# Side-chain changes in a minibinder against ribosomal protein uL18

A phenylalanine on a β-strand, with a tyrosine on the neighboring strand, marks the binding site on large ribosomal subunit protein uL18 from Bacteria candidate phyla. The binder is a helical protein of 66 residues. All structures and binding effects here are computed by structure prediction, not measured in a laboratory.

Target sequence: MKQRTKQALRKRRQQRIRAKISGSEIRPRIAVFRSHQHLYVQFIDDTKGQTLVSASDKELENGTPIEKARQLGLIAAKKAQEKHIAQAVFDRSGYAYHGRVKAIAEGIREGGLQV

Starting binder: QLSEADREMLEMARGILEDAEEPDENTLEFLWDLVRGHGYNFESYSDMMEFFYEQGLITEEELKQQ

The two are predicted to dock like this:
């Protein structure tokens, strides 16, 4: 019984490590931080350890939280396009895909990035 | 000595640290990505938090909490 439990714990840890998403310069990883008050986003090239785009909704004064999240996604997409980034991979690990997290992803797509 | 990009990064880090009541693992991971993305490669979260203290982003009391 103890031997079987130990093996199960090792397998679960390995699967979590494998679920990590990696970004590149031409297809960066979109990381999001959501606080109670604000939303923050980074586009990351994990191969070089570089942040290509960063932005937040702190200066967006108008709209519901959902509307501000969508607007943040549009802003981030425009900044990415200025750096000739046409696609990205969304990293939603740690957050459910709904509400503000879904809205920023939709805004990024509306801004023209293939996500 | 700090570039404009570094100052902008630290301003974002300050906002995140102010929004977090107590930094949890998600907060630390996002901040880690942010500083690494601007060339700051720490060996631990404790070293990163000490850097934030040196930059005036957290107090000595906040640093001692973690």
């Amino acid at each position: 019984m103890k031997q079987r439990t130990k093996q199960a714990l090792r397998k679960r840890r390995q699967q979590r490590i494998r679920a990590k998403i990696s970004g590149s310069e031409i297809r960066p990883r979109i990381a999001v931080f959501r606080s109670h008050q604000h939303l923050y986003v980074q586009f990351i090239d994990d191969t070089k350890g570089q942040t290509l785009v960063s932005a937040s909704d702190k200066e967006l004064e108008n709209g519901t939280p959902i509307e501000k999240a969508r607007q943040l996604g549009l802003i981030a997409a425009k900044k990415a396009q200025e750096k000739h980034i046409a696609q990205a991979v969304f990293d939603r690990s740690g957050y459910a895909y709904h509400g503000r997290v879904k809205a920023i992803a939709e805004g990024i797509r509306e801004g023209g990035l293939q996500v | 000595q700090l570039s404009e990009a570094d100052r902008e990064m630290l301003e974002m880090a300050r906002g995140i640290l102010e929004d977090a009541e107590e930094p949890d693992e998600n907060t630390l991971e996002f901040l880690w990505d942010l500083v690494r993305g601007h060339g700051y490669n720490f060996e631990s979260y404790s070293d990163m938090m000490e850097f934030f203290y040196e930059q005036g982003l957290i107090t000595e009391e906040e640093l001692k909490q973690q």

Each candidate is built on, and compared with, the best design so far, called the incumbent. Target residues are labelled as such, and all others belong to the binder.

## G15S and D33V

G15, in helix 1, hydrogen-bonds through its backbone to target Y40. D33, in helix 2, forms a salt bridge with target R29 and rests against target I44. The predicted effect on binding is strongly unfavorable. No reliable pose emerges. Losing the salt bridge is a plausible cause, though the changes are not tested separately.

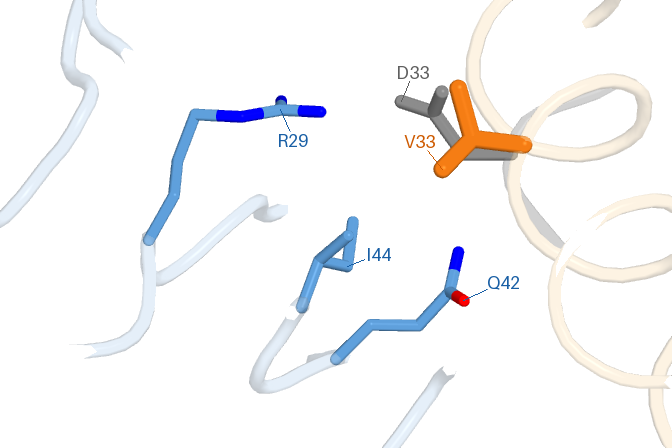
D33V, overlaid on the earlier pose near target R29, Q42 and I44, with the old side chain gray, the new one orange and target residues blue. In every panel, a dashed line is a polar contact in that particular model; a bond that most other predictions lack is treated as absent in the text.

## G15D, T27A, D33Q and H38N

Besides G15 and D33, this candidate alters two helix 2 residues: T27, which touches target F33, and H38, which touches target T51. Predicted binding moves downward. In a shifted pose, D15 pairs with target K58 and A27 still meets target F33, but Q33 loses the salt bridge and N38 has no steady partner. The new charge pair may not repay those losses.

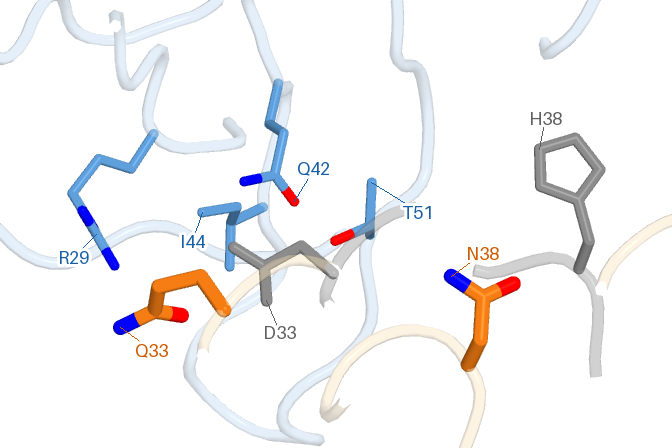
D33Q and H38N with target R29, Q42, I44 and T51.

## E29M and F30I

In helix 2, E29 grazes target K20, while F30 lies against target A31, V32, F33, Y40, V41 and Q42, with a backbone hydrogen bond to the last. The model estimates that binding is greatly diminished. It finds no dependable pose, perhaps because isoleucine cannot cover the strand surface as a flat ring does.

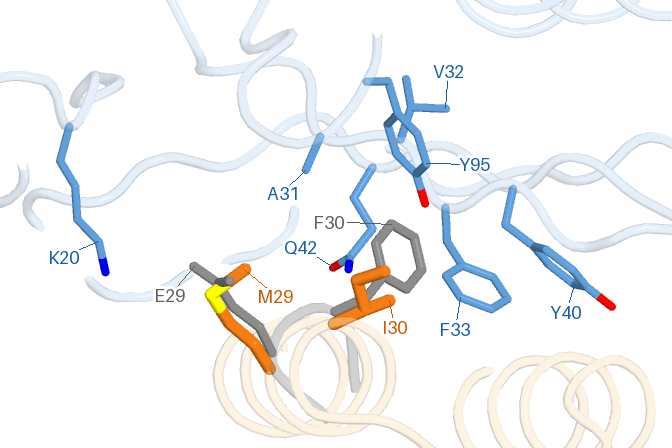
F30I and E29M, overlaid on the earlier pose near target K20, F33, Y40 and Q42.

## D19L, E29D, D33S and H38K

D19, in helix 1, hydrogen-bonds to target S35 and Y40. E29, D33 and H38 face target K20, R29 and T51, respectively. Relative to the incumbent, the changes seem to strongly disfavor the modelled complex. The binder is not placed with confidence. Leucine cannot make the side-chain hydrogen bonds and serine cannot form the salt bridge, so either loss could contribute.

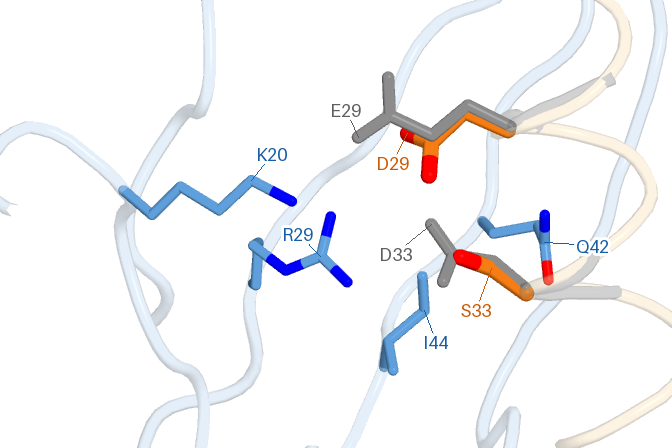
D33S and E29D, overlaid on the earlier pose near target K20, R29, Q42 and I44.

## T27A, E29R, D33R and E62Q

T27 touches target F33, E29 skims target K20, D33 pairs with target R29, and E62 in helix 4 has no regular contact. For predicted binding, the combination is very harmful. The pose is unresolved. R33 would put a positive charge opposite target R29, making repulsion a likely factor.

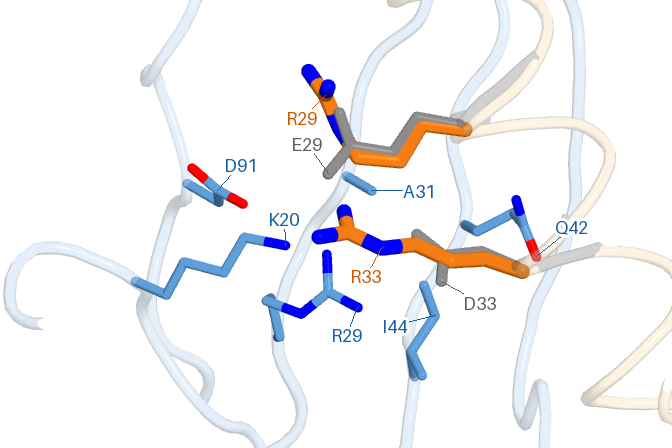
D33R and E29R, overlaid on the earlier pose near target K20, R29 and D91.

## G15V and L34Y

G15 bonds to target Y40, and L34 in helix 2 leans on target Q42. Placed in the incumbent, these changes shift predicted binding sharply downward. V15 meets target Y40 and K58, and Y34 stays on target Q42, but the binder moves. M12 leaves target S54 and A55, and G37 loses its backbone hydrogen bond to target T51. The added bulk may prevent close seating.

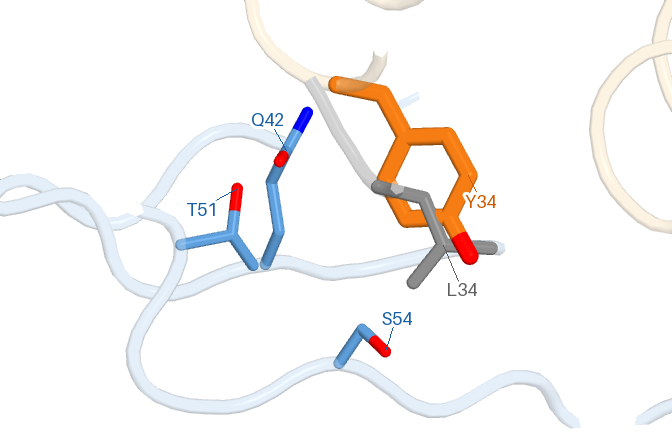
L34Y with target Q42, T51 and S54.

## A20I and T27A

A20, in the loop after helix 1, has no lasting contact, while T27 touches target F33. The predicted call on binding is favorable, and this candidate becomes the incumbent. I20, A27 and N26 all meet target F33, and D19 reaches target H38. A larger nonpolar residue beside a smaller one probably encloses the ring better.

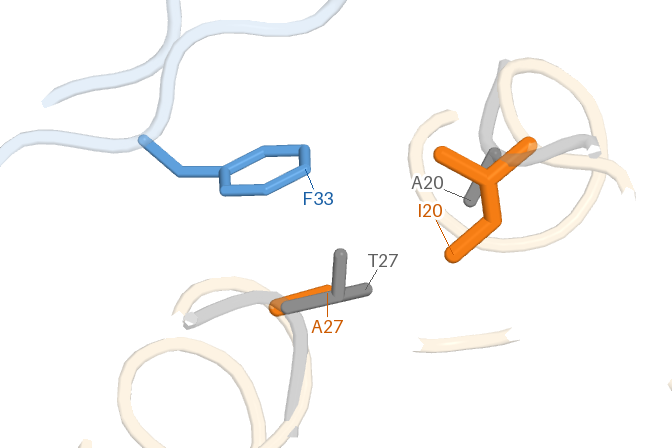
T27A and A20I around target F33, with the old binder overlaid on the new pose.

## E29R, F42V, M49F and E62Q

In the new incumbent, E29 forms salt bridges with target R12, R16 and R18. F42, in a loop, brushes target R13, while M49 in helix 3 and E62 have no steady partners. The predicted direction of binding is upward, and all four changes carry forward. The pose shifts, R29 only skims target S93, and V42, F49 and Q62 make no regular contact. R36 moves away from both the like-charged target R29 and its partner, target D46. With salt bridges lost, the contacts do not explain the gain.

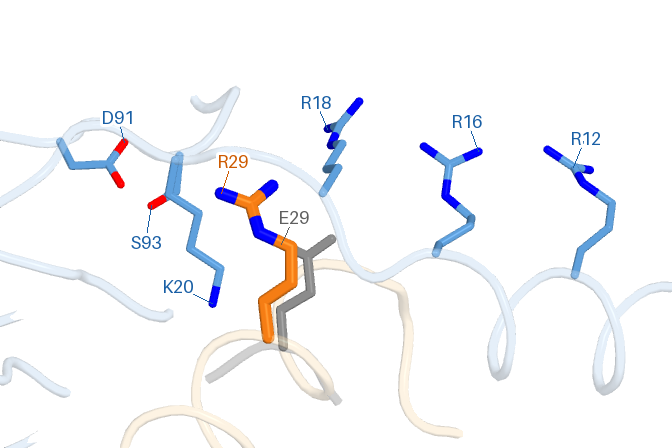
E29R with target R12, R16, R18 and S93.

## G15S and E21P

G15 now only grazes target Y40 and K58, and the loop residue E21 has no steady contact. The model estimates a boost to binding, and both changes join the incumbent. In an adjusted pose, S15 hydrogen-bonds to both target residues, which suggests that a small hydroxyl suits this gap. P21 makes no contact but may stiffen the loop. The earlier loss with G15S may therefore reflect D33V or the different background.

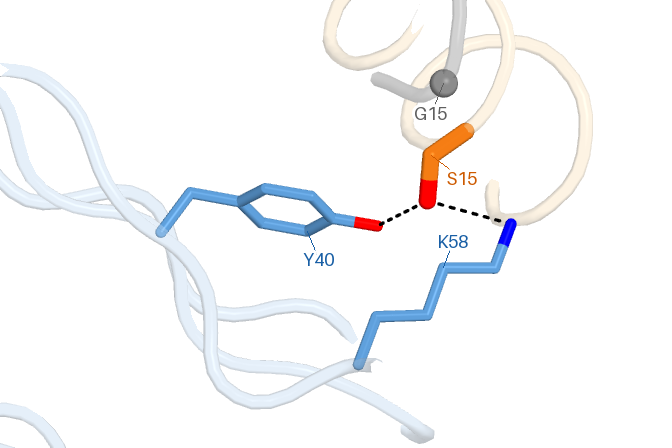
G15S with target Y40 and K58.

## M12L, D19Q, R36W and F49I

M12, in helix 1, lies against target Y40, S54 and A55, and D19 bonds to target S35 and Y40. R36 in helix 2 skims target G49, and F49 has no partner. The changes seem to strongly disfavor the predicted complex. In a shifted pose, Q19 keeps both hydrogen bonds and W36 meets target D46 and G49, but L12 retains only target Y40. Leucine may lack methionine's reach.

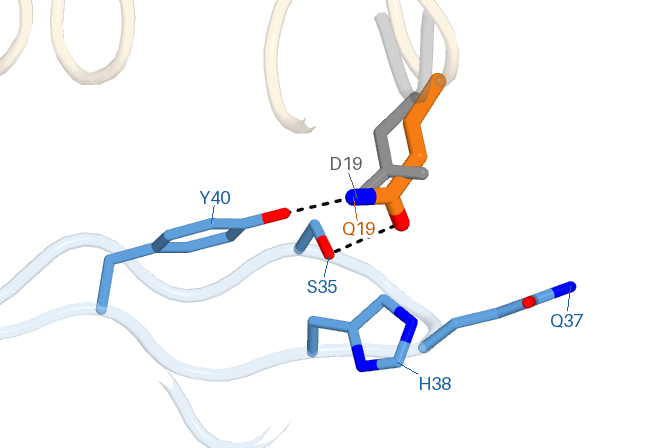
D19Q with target S35, Q37, H38 and Y40, with the old binder overlaid on the new pose.

## D19S, H38Q, L63N and K64T

D19 bonds to target S35 and Y40, and H38 rests on target T51. In helix 4, L63 has no partner and K64 brushes target R4. For predicted binding, the set is harmful. The pose changes, S19 loses the hydrogen bonds, and Q38 loses target T51. New backbone-directed bonds, including one from N63 to target R13, apparently do not compensate.

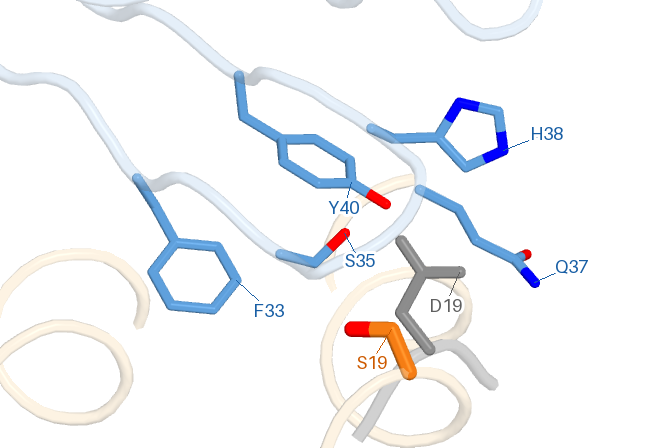
D19S with target F33, S35 and Y40.

## D19E, N26Q, L34Q and Y45L

D19 bonds to target S35 and Y40, N26 in helix 2 touches target F33 and Y95, and L34 meets target Q42. Y45 in helix 3 has no steady contact. In the incumbent, these changes shift computed binding far downward. E19 keeps target S35 but trades target Y40 for the backbone of target H36 and Q37. Q26 adds a bond to target G94, Q34 stays on target Q42, and L45 reaches target R13 and I17. Losing the tyrosine bond may matter, but the contacts hardly explain so large a drop.

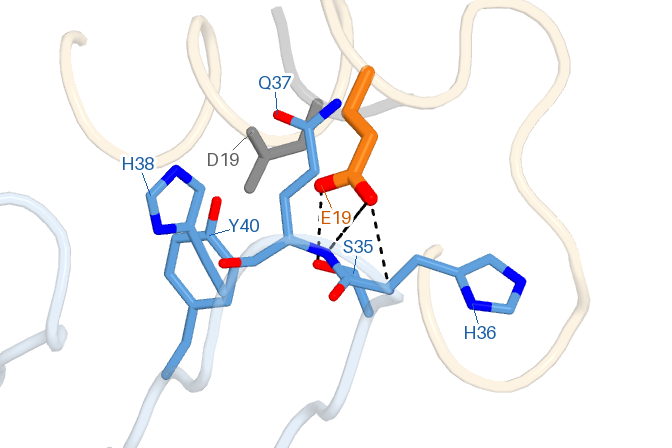
D19E with target S35, H36, Q37 and Y40.

## E25R, A27H, Y45K and Q65N

In helix 2, E25 grazes target Q15 and A27 touches target F33. Y45 and the helix 4 residue Q65 lack partners. The predicted call on binding is strongly unfavorable. H27 still meets target F33, but the binder shifts, N26 loses target F33 and Y95, and the other new residues find no contact. Histidine may crowd the ring, and added positive charge may suit this basic target poorly.

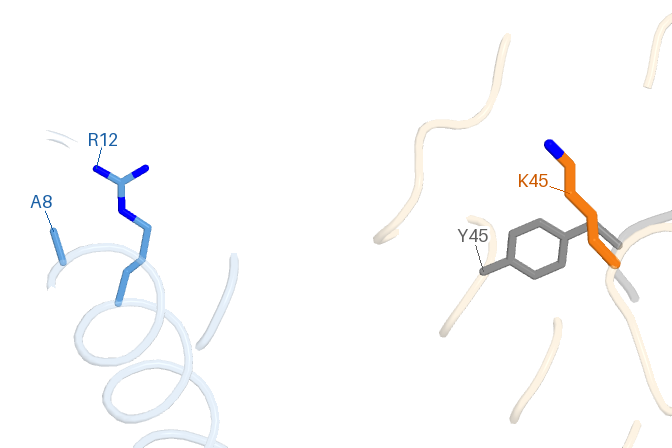
Y45K with target A8 and R12.

## A27M, R29Q, F49I and Q66R

A27 touches target F33, binder R29 sits near the like-charged target R29, and neither F49 nor the terminal Q66 has a partner. Predicted binding heads steeply downward. The pose moves, with M27 on target F33, Q29 skimming target I17, and I49 and R66 out of contact. Position 27 again seems short of room, although F49I, present in an earlier large loss, could also disturb the binder's fold.

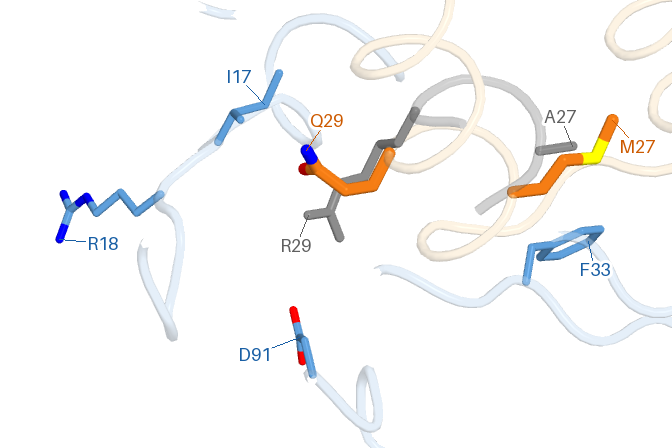
R29Q and A27M with target I17, R18, F33 and D91.

## Y40F and T59S

Binder Y40 and T59 lie in loops without steady target contact. The model estimates essentially no change in binding, and the incumbent stays. Neither replacement gains a partner, as expected for conservative changes outside the interface.

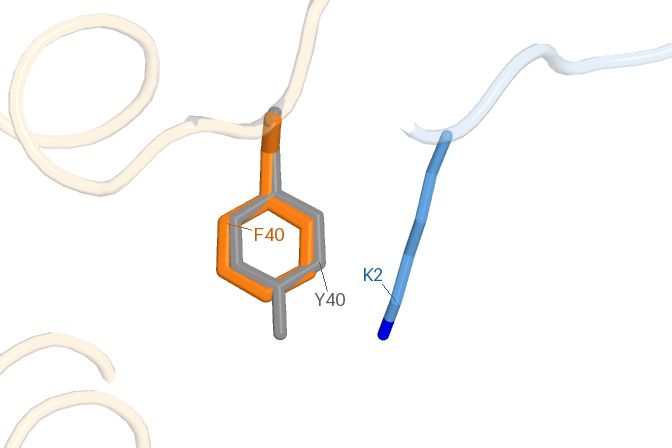
Y40F with target K2, with the old binder overlaid on the new pose.

## N26R, L34M, Y45F and S46E

N26 touches target F33 and Y95, L34 meets target Q42, and Y45 and S46 in helix 3 have no partners. The changes seem to disfavor the modelled complex. In a shifted pose, R26 keeps both rings and bonds to the backbone of target G94, M34 stays on target Q42, and F45 reaches target R10 and Q14. These added contacts leave the decline unexplained.

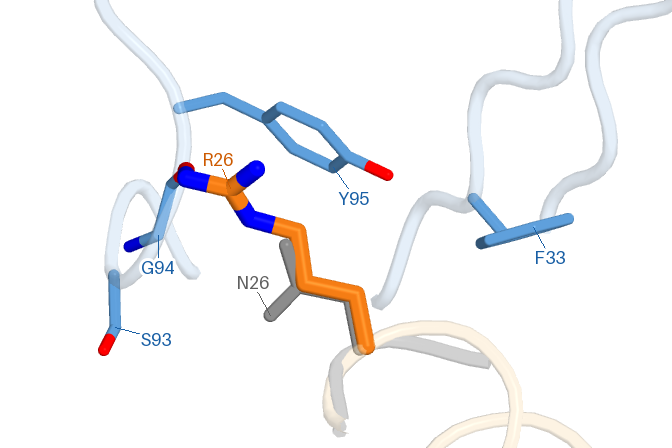
N26R with target F33, S93, G94 and Y95.

## M12E, E25L, F30M and E50K

M12 lies against target Y40, S54 and A55, and F30 spans the strands around target F33 and Y40. E25 skims target Q15, and E50 in helix 3 has no partner. For predicted binding, the set is very harmful. No trustworthy pose results, probably because two nonpolar anchors change together, one gaining a charge and the other losing its ring.

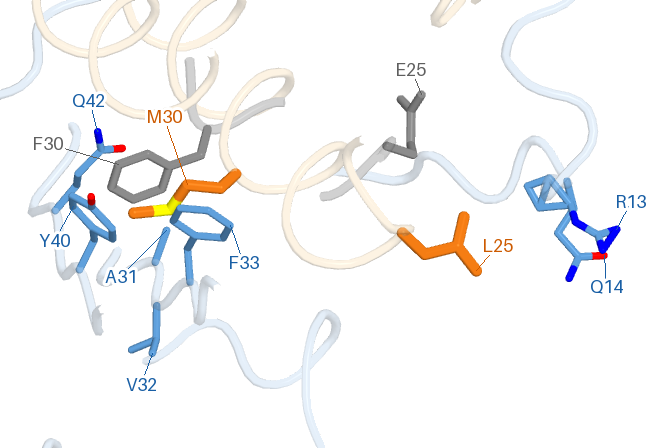
F30M and E25L with target R13, Q14, F33, Y40 and Q42.

## D33E and Y45D

D33 pairs with target R29, rests on target I44 and makes a backbone hydrogen bond to target T51, while Y45 has no steady contact. These changes leave predicted binding about where it was, and the incumbent stays. E33 keeps the salt bridge and target I44, and D45 pairs with target R16, while the bond to target T51 and some helix 1 packing disappear. Charge at position 33 appears to matter more than length.

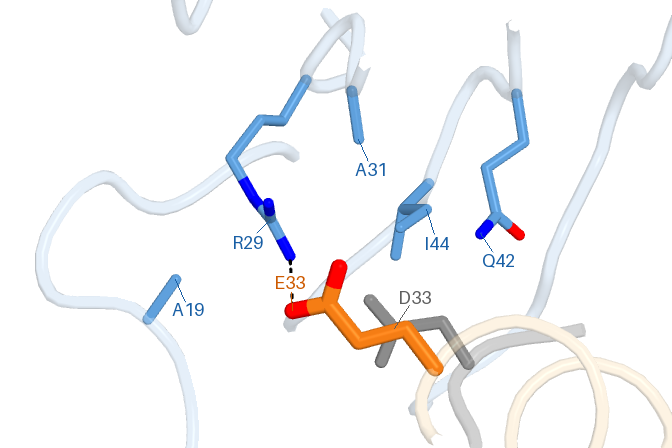
D33E with target R29, Q42 and I44.

## L34F and E50R

L34 leans on target Q42, and E50 has no regular contact. The predicted call on binding is unfavorable. F34 extends to target T51 and S54, R50 finds no partner, and the pose shifts. As with tyrosine, a ring here may displace the helix, though the charge reversal could contribute.

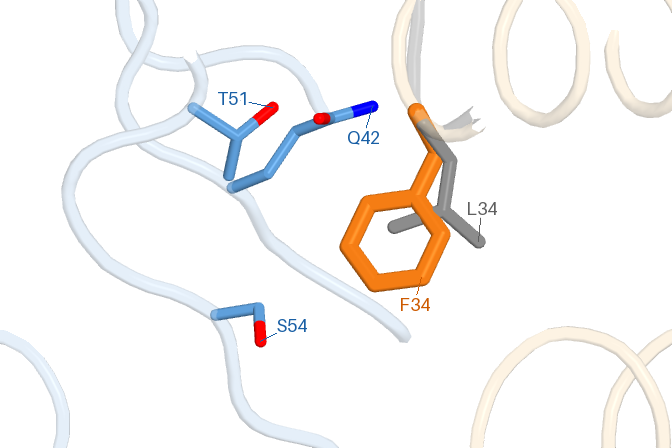
L34F with target Q42, T51 and S54.

## The resulting design

The best design comes from the G15S and E21P candidate and also carries A20I, T27A, E29R, F42V, M49F and E62Q. It is predicted to bind far better than the starting design, with a confidently modelled interface.

Final binder: QLSEADREMLEMARSILEDIPEPDENALRFLWDLVRGHGYNVESYSDMFEFFYEQGLITEEQLKQQ

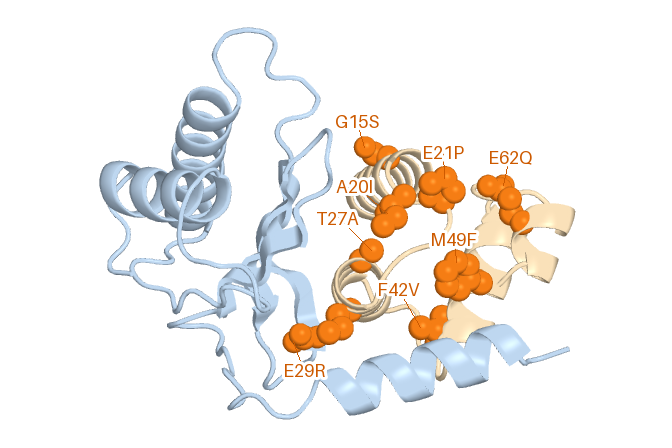
The final complex, with the target pale blue, the binder pale orange and side chains that differ from the start as orange spheres.

## What the predictions favor

The predictions favor nonpolar cover around target F33 and Y40. F30 supplies an aromatic ring across the strands, M12 and I16 lie against the tyrosine, and I20, N26 and a small A27 surround the phenylalanine.

At the margins, they favor short polar side chains: S15 for target Y40 and K58, and D19 for target S35 and Y40. E18 also pairs with target K58. Position 33 appears to need an acid opposite target R29, while L34, G37 and H38 seat helix 2 against target Q42 and T51.

Changes to avoid include replacing M12, D19, F30 or H38, removing the negative charge at 33, enlarging 27 and placing a ring at 34. Each appears only in candidates predicted to bind less well, though always alongside other changes, so individual blame remains an inference. Extra contacts at the edge of the site do not reliably improve predicted binding.